User: A leucine on a helix of integration host factor, a DNA-binding protein from Actinomycetota, faces several side chains of a 91-residue minibinder. What surrounds it?

Target: MEVAATADSNSIASSPLPQHLQALERANRVRLARAALKRSIASGEVSVTKVIAECPWQTETMTLSELLRAQPRWGRTRTRKLLASVGLSENKRLDTLTERQRMLLVSQLRPH

Starting binder: SNSYKKYNLLVFEIESDGKTYIFIFNVPKDEELTKSKIRKKPPKDSVILENDGDKQKVEPLPDGISYEGLLKFVADNFGEEVAEELKEKLQ

Predicted structure:
Amino acid sequence: MEVAATADSNSIASSPLPQHLQALERANRVRLARAALKRSIASGEVSVTKVIAECPWQTETMTLSELLRAQPRWGRTRTRKLLASVGLSENKRLDTLTERQRMLLVSQLRPH
Amino acid sequence: SNSYKKYNLLVFEIESDGKTYIFIFNVPKDEELTKSKIRKKPPKDSVILENDGDKQKVEPLPDGISYEGLLKFVADNFGEEVAEELKEKLQ
Repeated sequence: MEVAATADSNSIASSPLPQHLQALERANRVRLARAALKRSIASGEVSVTKVIAECPWQTETMTLSELLRAQPRWGRTRTRKLLASVGLSENKRLDTLTERQRMLLVSQLRPH
Repeated sequence: SNSYKKYNLLVFEIESDGKTYIFIFNVPKDEELTKSKIRKKPPKDSVILENDGDKQKVEPLPDGISYEGLLKFVADNFGEEVAEELKEKLQ
């Protein structure tokens, strides 16, 4: 005998609702699109400055640290130092940036 | 057999600052659905939904995140109140 979700504790949800299953499918699409984006950043085909300026759909809840570290030669230390210089946390989301913050980040990241 | 098509989801709903956050933990089908399992190793393929009434945003759980890392991620991105409520629900 098998049940979809069971527990004696108060923490276990009842049977899954269709919207929860749809959310998992959307999450998978986001994971795949972010992986593809990260590969394009690593190859140099896409710049992080364009991503920061445009905030495309797959990056809406993505953190600055996750985005910056997709670049070649950008590890945690370099990323942390850059974000500290503009007063932002590593876990700041792209979609929470103000226009001023986007412009400041882009200016600090633009190659000459 | 008919046992291999079911989902094992643990779902929590948290209200904060006019938004609703829905945490959906996708526990492997051959594992027990317990809070302690989630605290020990938050399941990958899990998701956080953020609803503000008009728009729903989806944040996949980072691969390999620890329980402490999950709480810090939630606090940093959604607020300390949301993280504390999640911690309480997972106790």

Reply: That is target Leu24, which meets binder Leu9, Ile24, Asn26 and Val47. The binder's strands lie against its helix, while polar contacts reach target Arg34, Asn91, Arg93 and Asp95. All structures and outcomes here are computed predictions, judged at the interface, rather than measurements.

User: Does the binder mutation K57E leave binding unchanged?

Reply: No, predicted binding goes down. Binder Lys57 rests on target Thr61 and pairs with Asp95, though it lies near the positive Arg93. Reversing its charge plausibly turns that salt bridge into repulsion, but the candidate cannot be placed reliably. The starting design remains the incumbent, the best so far.

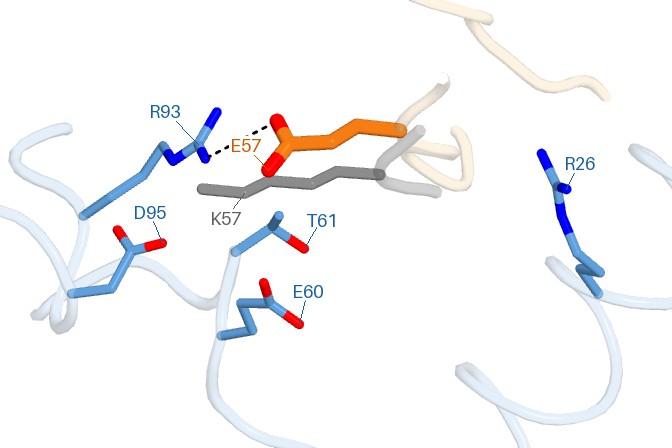
K57E near target Thr61, Arg93 and Asp95, with the old side chain gray, the new one orange and target residues blue. In every panel, a dashed line is a polar contact in that particular model; the description keeps to bonds found in a majority of the models.

User: Is binding preserved in the E59I candidate?

Reply: Preserved and greatly improved, by prediction. Binder Glu59, on the fourth strand, forms a salt bridge with target Arg34 and a hydrogen bond with Thr61. Isoleucine gives up both but still lies against Thr61. Elsewhere, binder Asp63 gains a salt bridge to target Lys38, despite nearing Glu66, and binder Phe73 meets target Thr63, while binder Gln56 loses its backbone bond to target Arg26. A nonpolar, strand-favoring residue may seat this region better. This candidate becomes the incumbent.

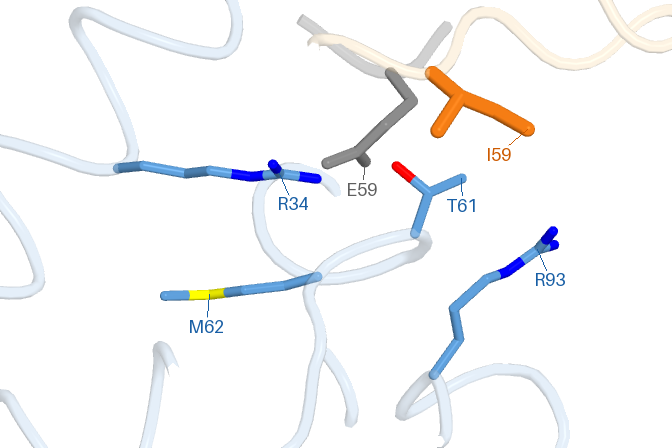
E59I with target Arg34, Thr61, Met62 and Arg93.

User: Does E50D push affinity up or down?

Reply: Far down, in the model. Binder Glu50, on the third strand, pairs with target Arg93. Aspartate holds no lasting contact, and the binder shifts. It keeps the charge but is one carbon shorter, so reach probably matters.

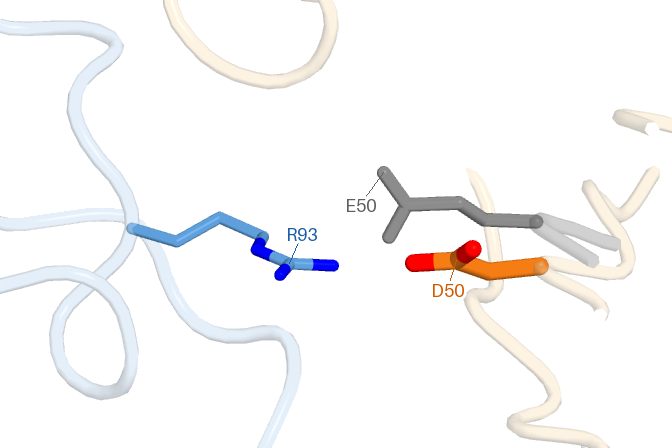
E50D with target Arg93.

User: How does L49I fare against the incumbent?

Reply: It is predicted to fare about equally. Either side chain on the third strand covers target Ala23, which binder Val58 now touches too. The spot seems to accept both nonpolar shapes, and the incumbent keeps its leucine.

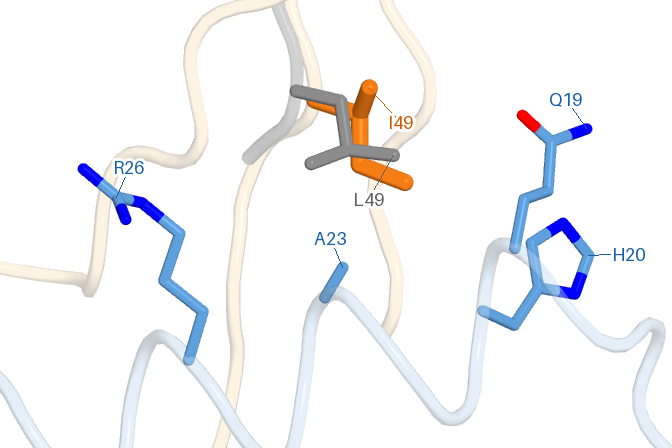
L49I with target Gln19, His20, Ala23 and Arg26.

User: Does V11S/K89L leave binding unchanged?

Reply: No, computed binding drops sharply. Binder Val11, on the first strand, sits against target Ile12 and His20, while binder Lys89, on the third helix, only grazes target Asn10. The candidate has no dependable placement. Small, polar serine may forfeit valine's packing, but this pair alone cannot assign blame.

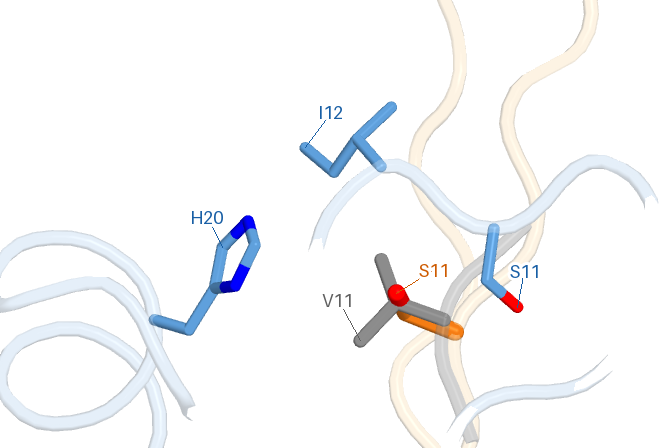
V11S laid onto the incumbent's pose, with target Ser11, Ile12 and His20.

User: Is binding preserved with I24Q/K35Q?

Reply: No, it is expected to be much reduced. Binder Ile24, on the second strand, spans target His20 and Leu24, whereas binder Lys35, on the first helix, has no regular partner. A polar amide in that packed patch is the likelier problem, though neither mutation is isolated and the modelled complex is uncertain.

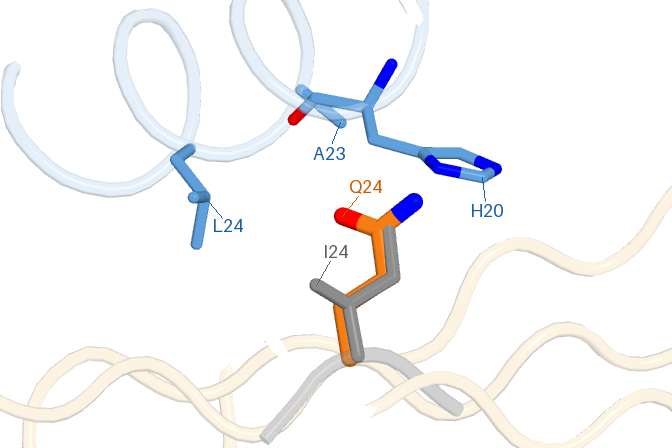
I24Q laid onto the incumbent's pose, with target His20, Ala23 and Leu24.

User: Which way does I59A/P60Y move affinity?

Reply: Steeply down, by prediction. Binder Ile59 contacts target Thr61, and binder Pro60 nestles against target Ala27, Val30 and Arg31. No trustworthy arrangement emerges for the candidate. Alanine removes packing surface and tyrosine may be too bulky, so either could be responsible.

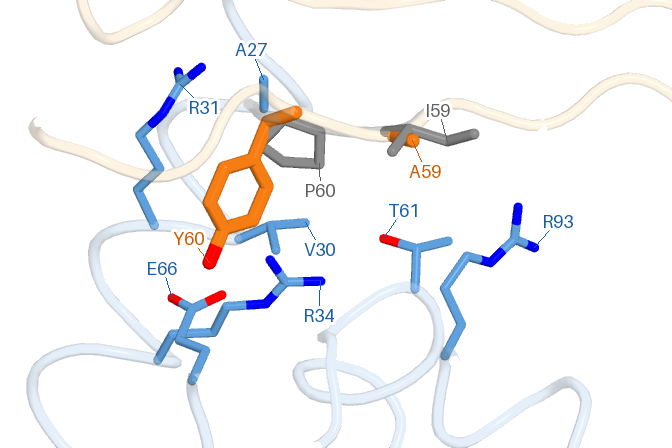
I59A/P60Y laid onto the incumbent's pose, with target Ala27, Val30, Arg31 and Thr61.

User: How does K35R compare with the incumbent?

Reply: About equally, in the model. The binder shifts, but neither lysine nor arginine engages the target consistently, and the charge is the same. The mutation is not kept.

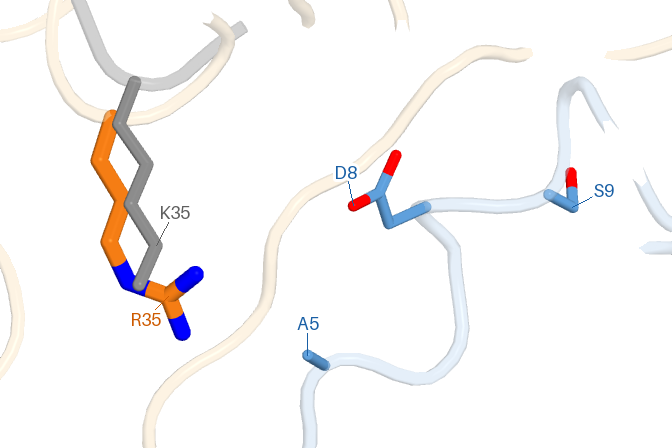
K35R with target Ala5, Asp8 and Ser9.

User: Is binding unchanged by L9A/L49I?

Reply: No, predicted binding falls a long way. Binder Leu9, on the first strand, contacts target Pro16 and Leu24, while alanine merely brushes Asn10. The binder moves, its Val47 leaving target Ala23 and its Asp63 leaving target Lys38. Binder Ile49 still covers target Ala23 and is neutral alone, which points to the missing bulk of binder Leu9.

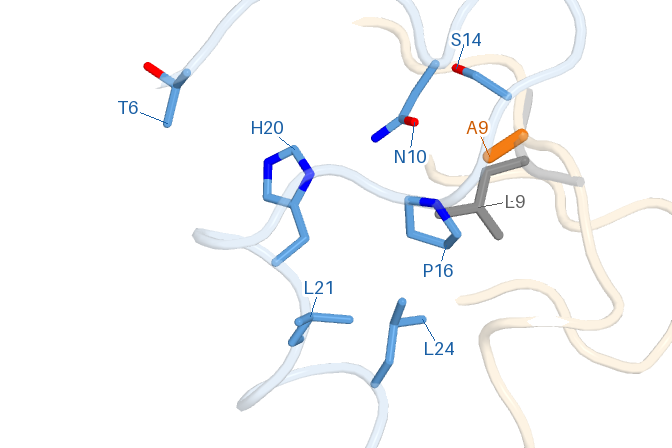
L9A with target Asn10, Pro16 and Leu24.

User: Does N26A/K89E preserve binding?

Reply: No, modelled binding is greatly reduced. Binder Ala26, on the second strand, touches target Leu24 as asparagine does, and binder Glu89 loses lysine's faint contact with target Asn10. The binder repositions, gaining contacts with target Ser89 and Arg93 but pulling its Tyr7 off target Leu21. New contacts need not mean a better interface, and the two mutations' effects cannot be separated.

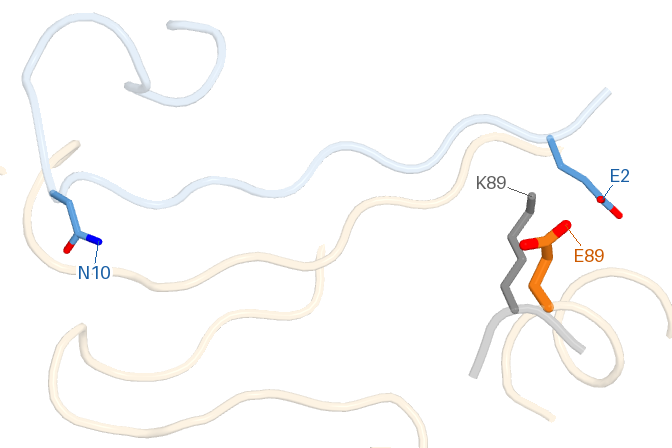
K89E with target Glu2 and Asn10.

User: Does V11E/L33Q raise or lower affinity?

Reply: It lowers predicted affinity severely. Binder Leu33 is a loop residue without a stable target contact, while binder Val11 lies on target Ile12 and His20. Burying a charge there could be costly, although the candidate has no reliable placement and the loop mutation may contribute.

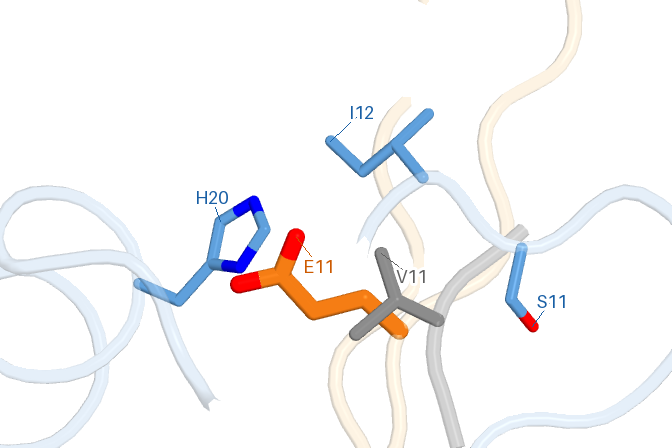
V11E laid onto the incumbent's pose, with target Ser11, Ile12 and His20.

User: How does S46D/K89R fare?

Reply: Far worse, as computed. Binder loop position 46 keeps its backbone hydrogen bond to target Arg31, binder Arg89 rests more fully on target Asn10, and binder Asp45 gains a salt bridge to target Arg31. However, the binder shifts, and its Tyr7, Lys44 and Val47 lose contacts with target Leu21, Arg31 and Ala23, respectively. Those losses may outweigh the gains, whichever mutation causes them.

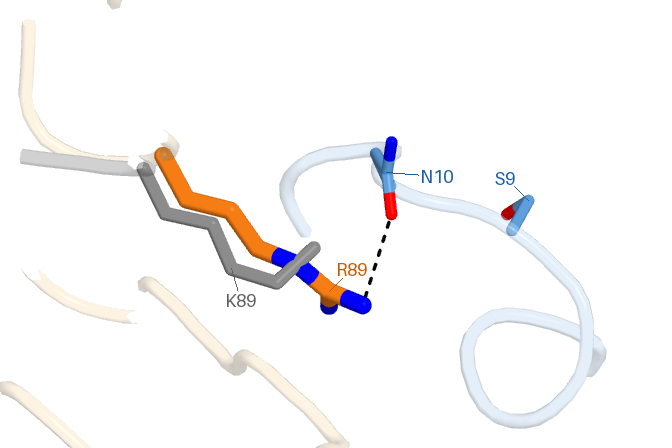
K89R with target Ser9 and Asn10.

User: Does K72Q leave binding unchanged?

Reply: Yes, essentially unchanged in the prediction. On the binder's second helix, lysine and glutamine both just skim target Asn91, so little seems gained or lost. The incumbent stays.

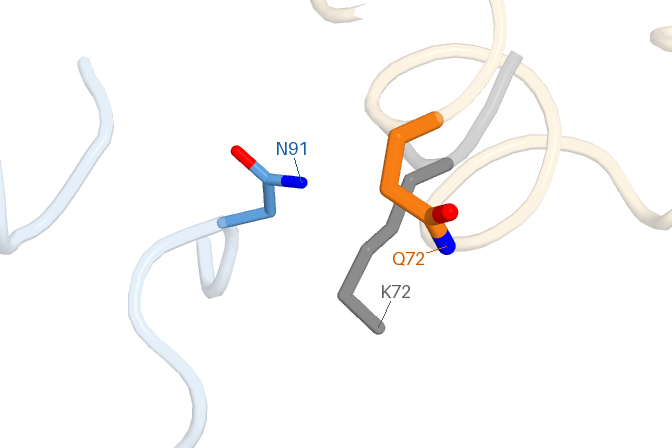
K72Q with target Asn91.

User: Is binding preserved with K89I?

Reply: No, it is predicted to be reduced. Isoleucine, like the binder's original lysine, makes only glancing contact with target Asn10. The contacts do not explain the decline.

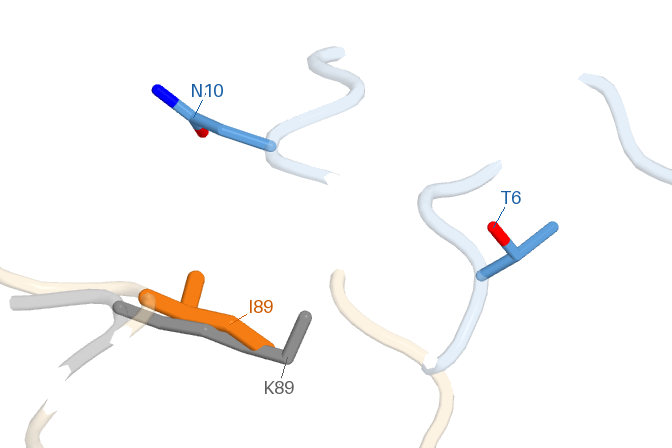
K89I with target Thr6 and Asn10.

User: Does N77S push affinity up or down?

Reply: Down, in the model. Binder Asn77, on the second helix, hydrogen-bonds to the backbone of target Asn91 and leans on Arg93. Serine loses the bond and hardly reaches Arg93, probably because it is shorter. A new contact between binder Phe73 and target Arg93 apparently fails to compensate.

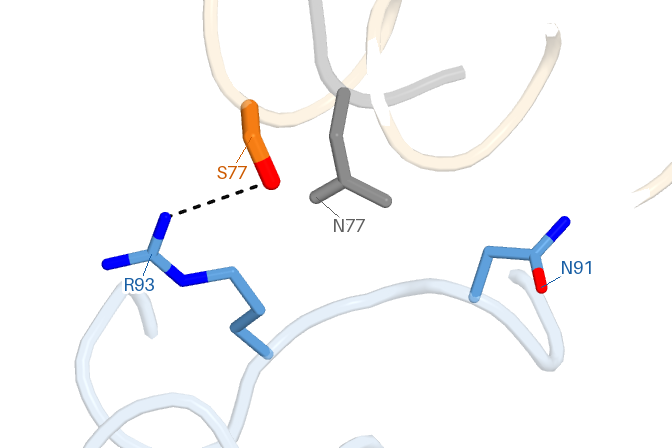
N77S with target Asn91 and Arg93.

User: How does N51K/K72S fare against the incumbent?

Reply: It is predicted to fare better. On the third strand, binder Asn51 has no steady partner, but the longer lysine hydrogen-bonds to target Gln19. Binder Ser72 turns a marginal contact with target Asn91 into hydrogen bonding, including through the backbone. Binder Lys57, Val58 and Phe73 gain packing on target Thr61, Ala23 and Arg93, respectively, while binder Leu49 leaves target Ala23. Either mutation or both may help, and both pass into the new incumbent.

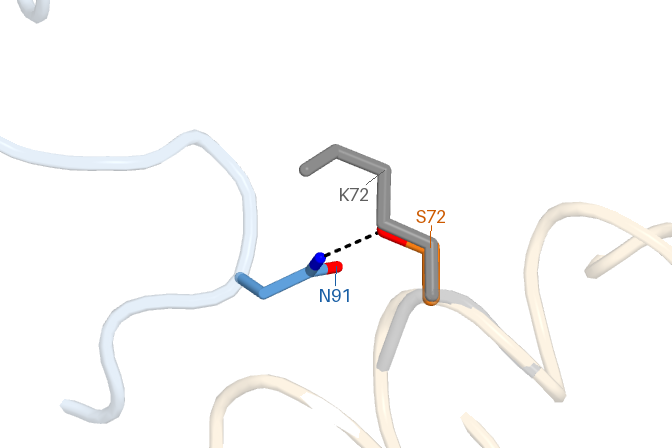
K72S with target Asn91.

User: Does K6M/D63N leave binding as it is?

Reply: No, computed binding goes down. Binder loop position 6 has no lasting target contact with either side chain. In another loop, binder Asp63 pairs with target Lys38 despite the nearby Glu66, and neutral asparagine engages neither. Binder Ser72 also loses its backbone bond with target Asn91. The missing salt bridge is a plausible cause, though it is not isolated.

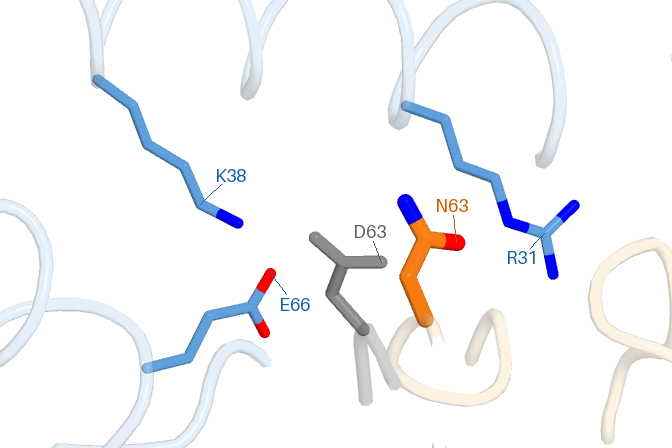
D63N with target Arg31, Lys38 and Glu66.

User: Is binding preserved in V11Q/D45E?

Reply: No, it is expected to weaken. Binder Gln11 only grazes target His20, where valine packs, and the binder shifts so that its Leu9 leaves target Leu24. Binder loop position 45 skims target Leu24 and Arg31 either way. Every polar replacement of binder Val11 accompanies a loss, suggesting a nonpolar preference, though each comes with a second mutation.

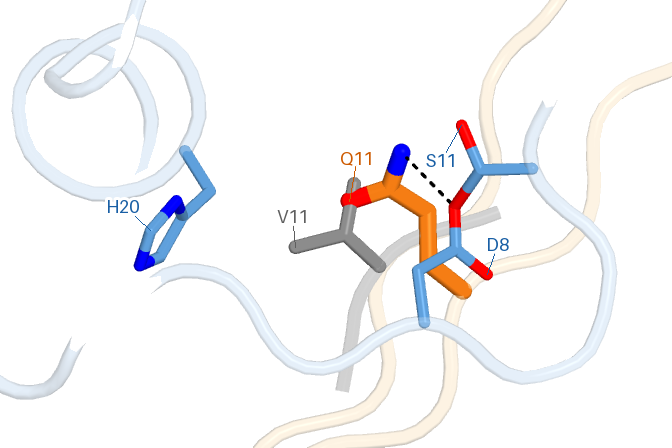
V11Q with target Asp8, Ser11 and His20.

User: Does K89L alone move affinity up or down?

Reply: Neither direction, the prediction suggests. In this incumbent, binder Lys89 hydrogen-bonds to target Ser9. Leucine loses that contact and the binder shifts, so the bond seems dispensable. This also points toward V11S as the trouble in V11S/K89L, although the incumbent differs. Lysine stays.

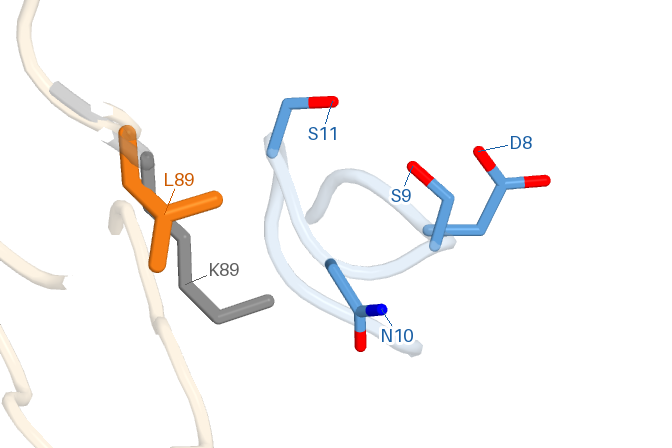
K89L with target Asp8, Ser9, Asn10 and Ser11.

User: Which design ranks highest overall?

Reply: The one carrying N51K/E59I/K72S. It is predicted to bind far better than the start, with a confidently modelled interface.

Its sequence is: SNSYKKYNLLVFEIESDGKTYIFIFNVPKDEELTKSKIRKKPPKDSVILEKDGDKQKVIPLPDGISYEGLLSFVADNFGEEVAEELKEKLQ

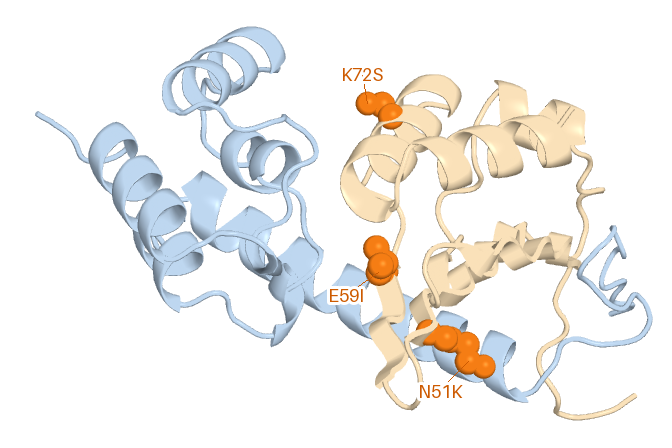
The whole final complex, with the target pale blue, the binder pale orange and the N51K/E59I/K72S side chains as orange spheres.

User: What does this target want from a binder?

Reply: The predictions favor a largely nonpolar sheet against the target helix from His20 to Arg31. Binder Tyr7, Leu9, Ile24 and Val47 surround target Leu24, binder Val11 covers target His20, and the compact binder Val58 and Pro60 sit by target Ala27. Beside target Thr61, isoleucine at binder position 59 does much better than glutamate, even at the cost of a salt bridge.

Around that patch, they favor polar side chains of suitable length and charge: binder Asp63 near target Lys38, binder Asn77 at target Asn91, and, supported only as a pair, binder Lys51 and Ser72 at target Gln19 and Asn91. Binder position 57 prefers lysine to glutamate near target Asp95. Binder position 50 prefers glutamate to aspartate, although its salt bridge is not among the final contacts.

The predictions argue against shrinking binder Leu9 or Asn77. Less directly, from paired mutations, they discourage polar residues at binder positions 11 and 24 and a bulky one at 60. Conservative swaps at binder positions 35 and 49 bring little change, while position 89 tolerates leucine in one setting but not isoleucine in another, so a light contact is no guarantee of a harmless mutation.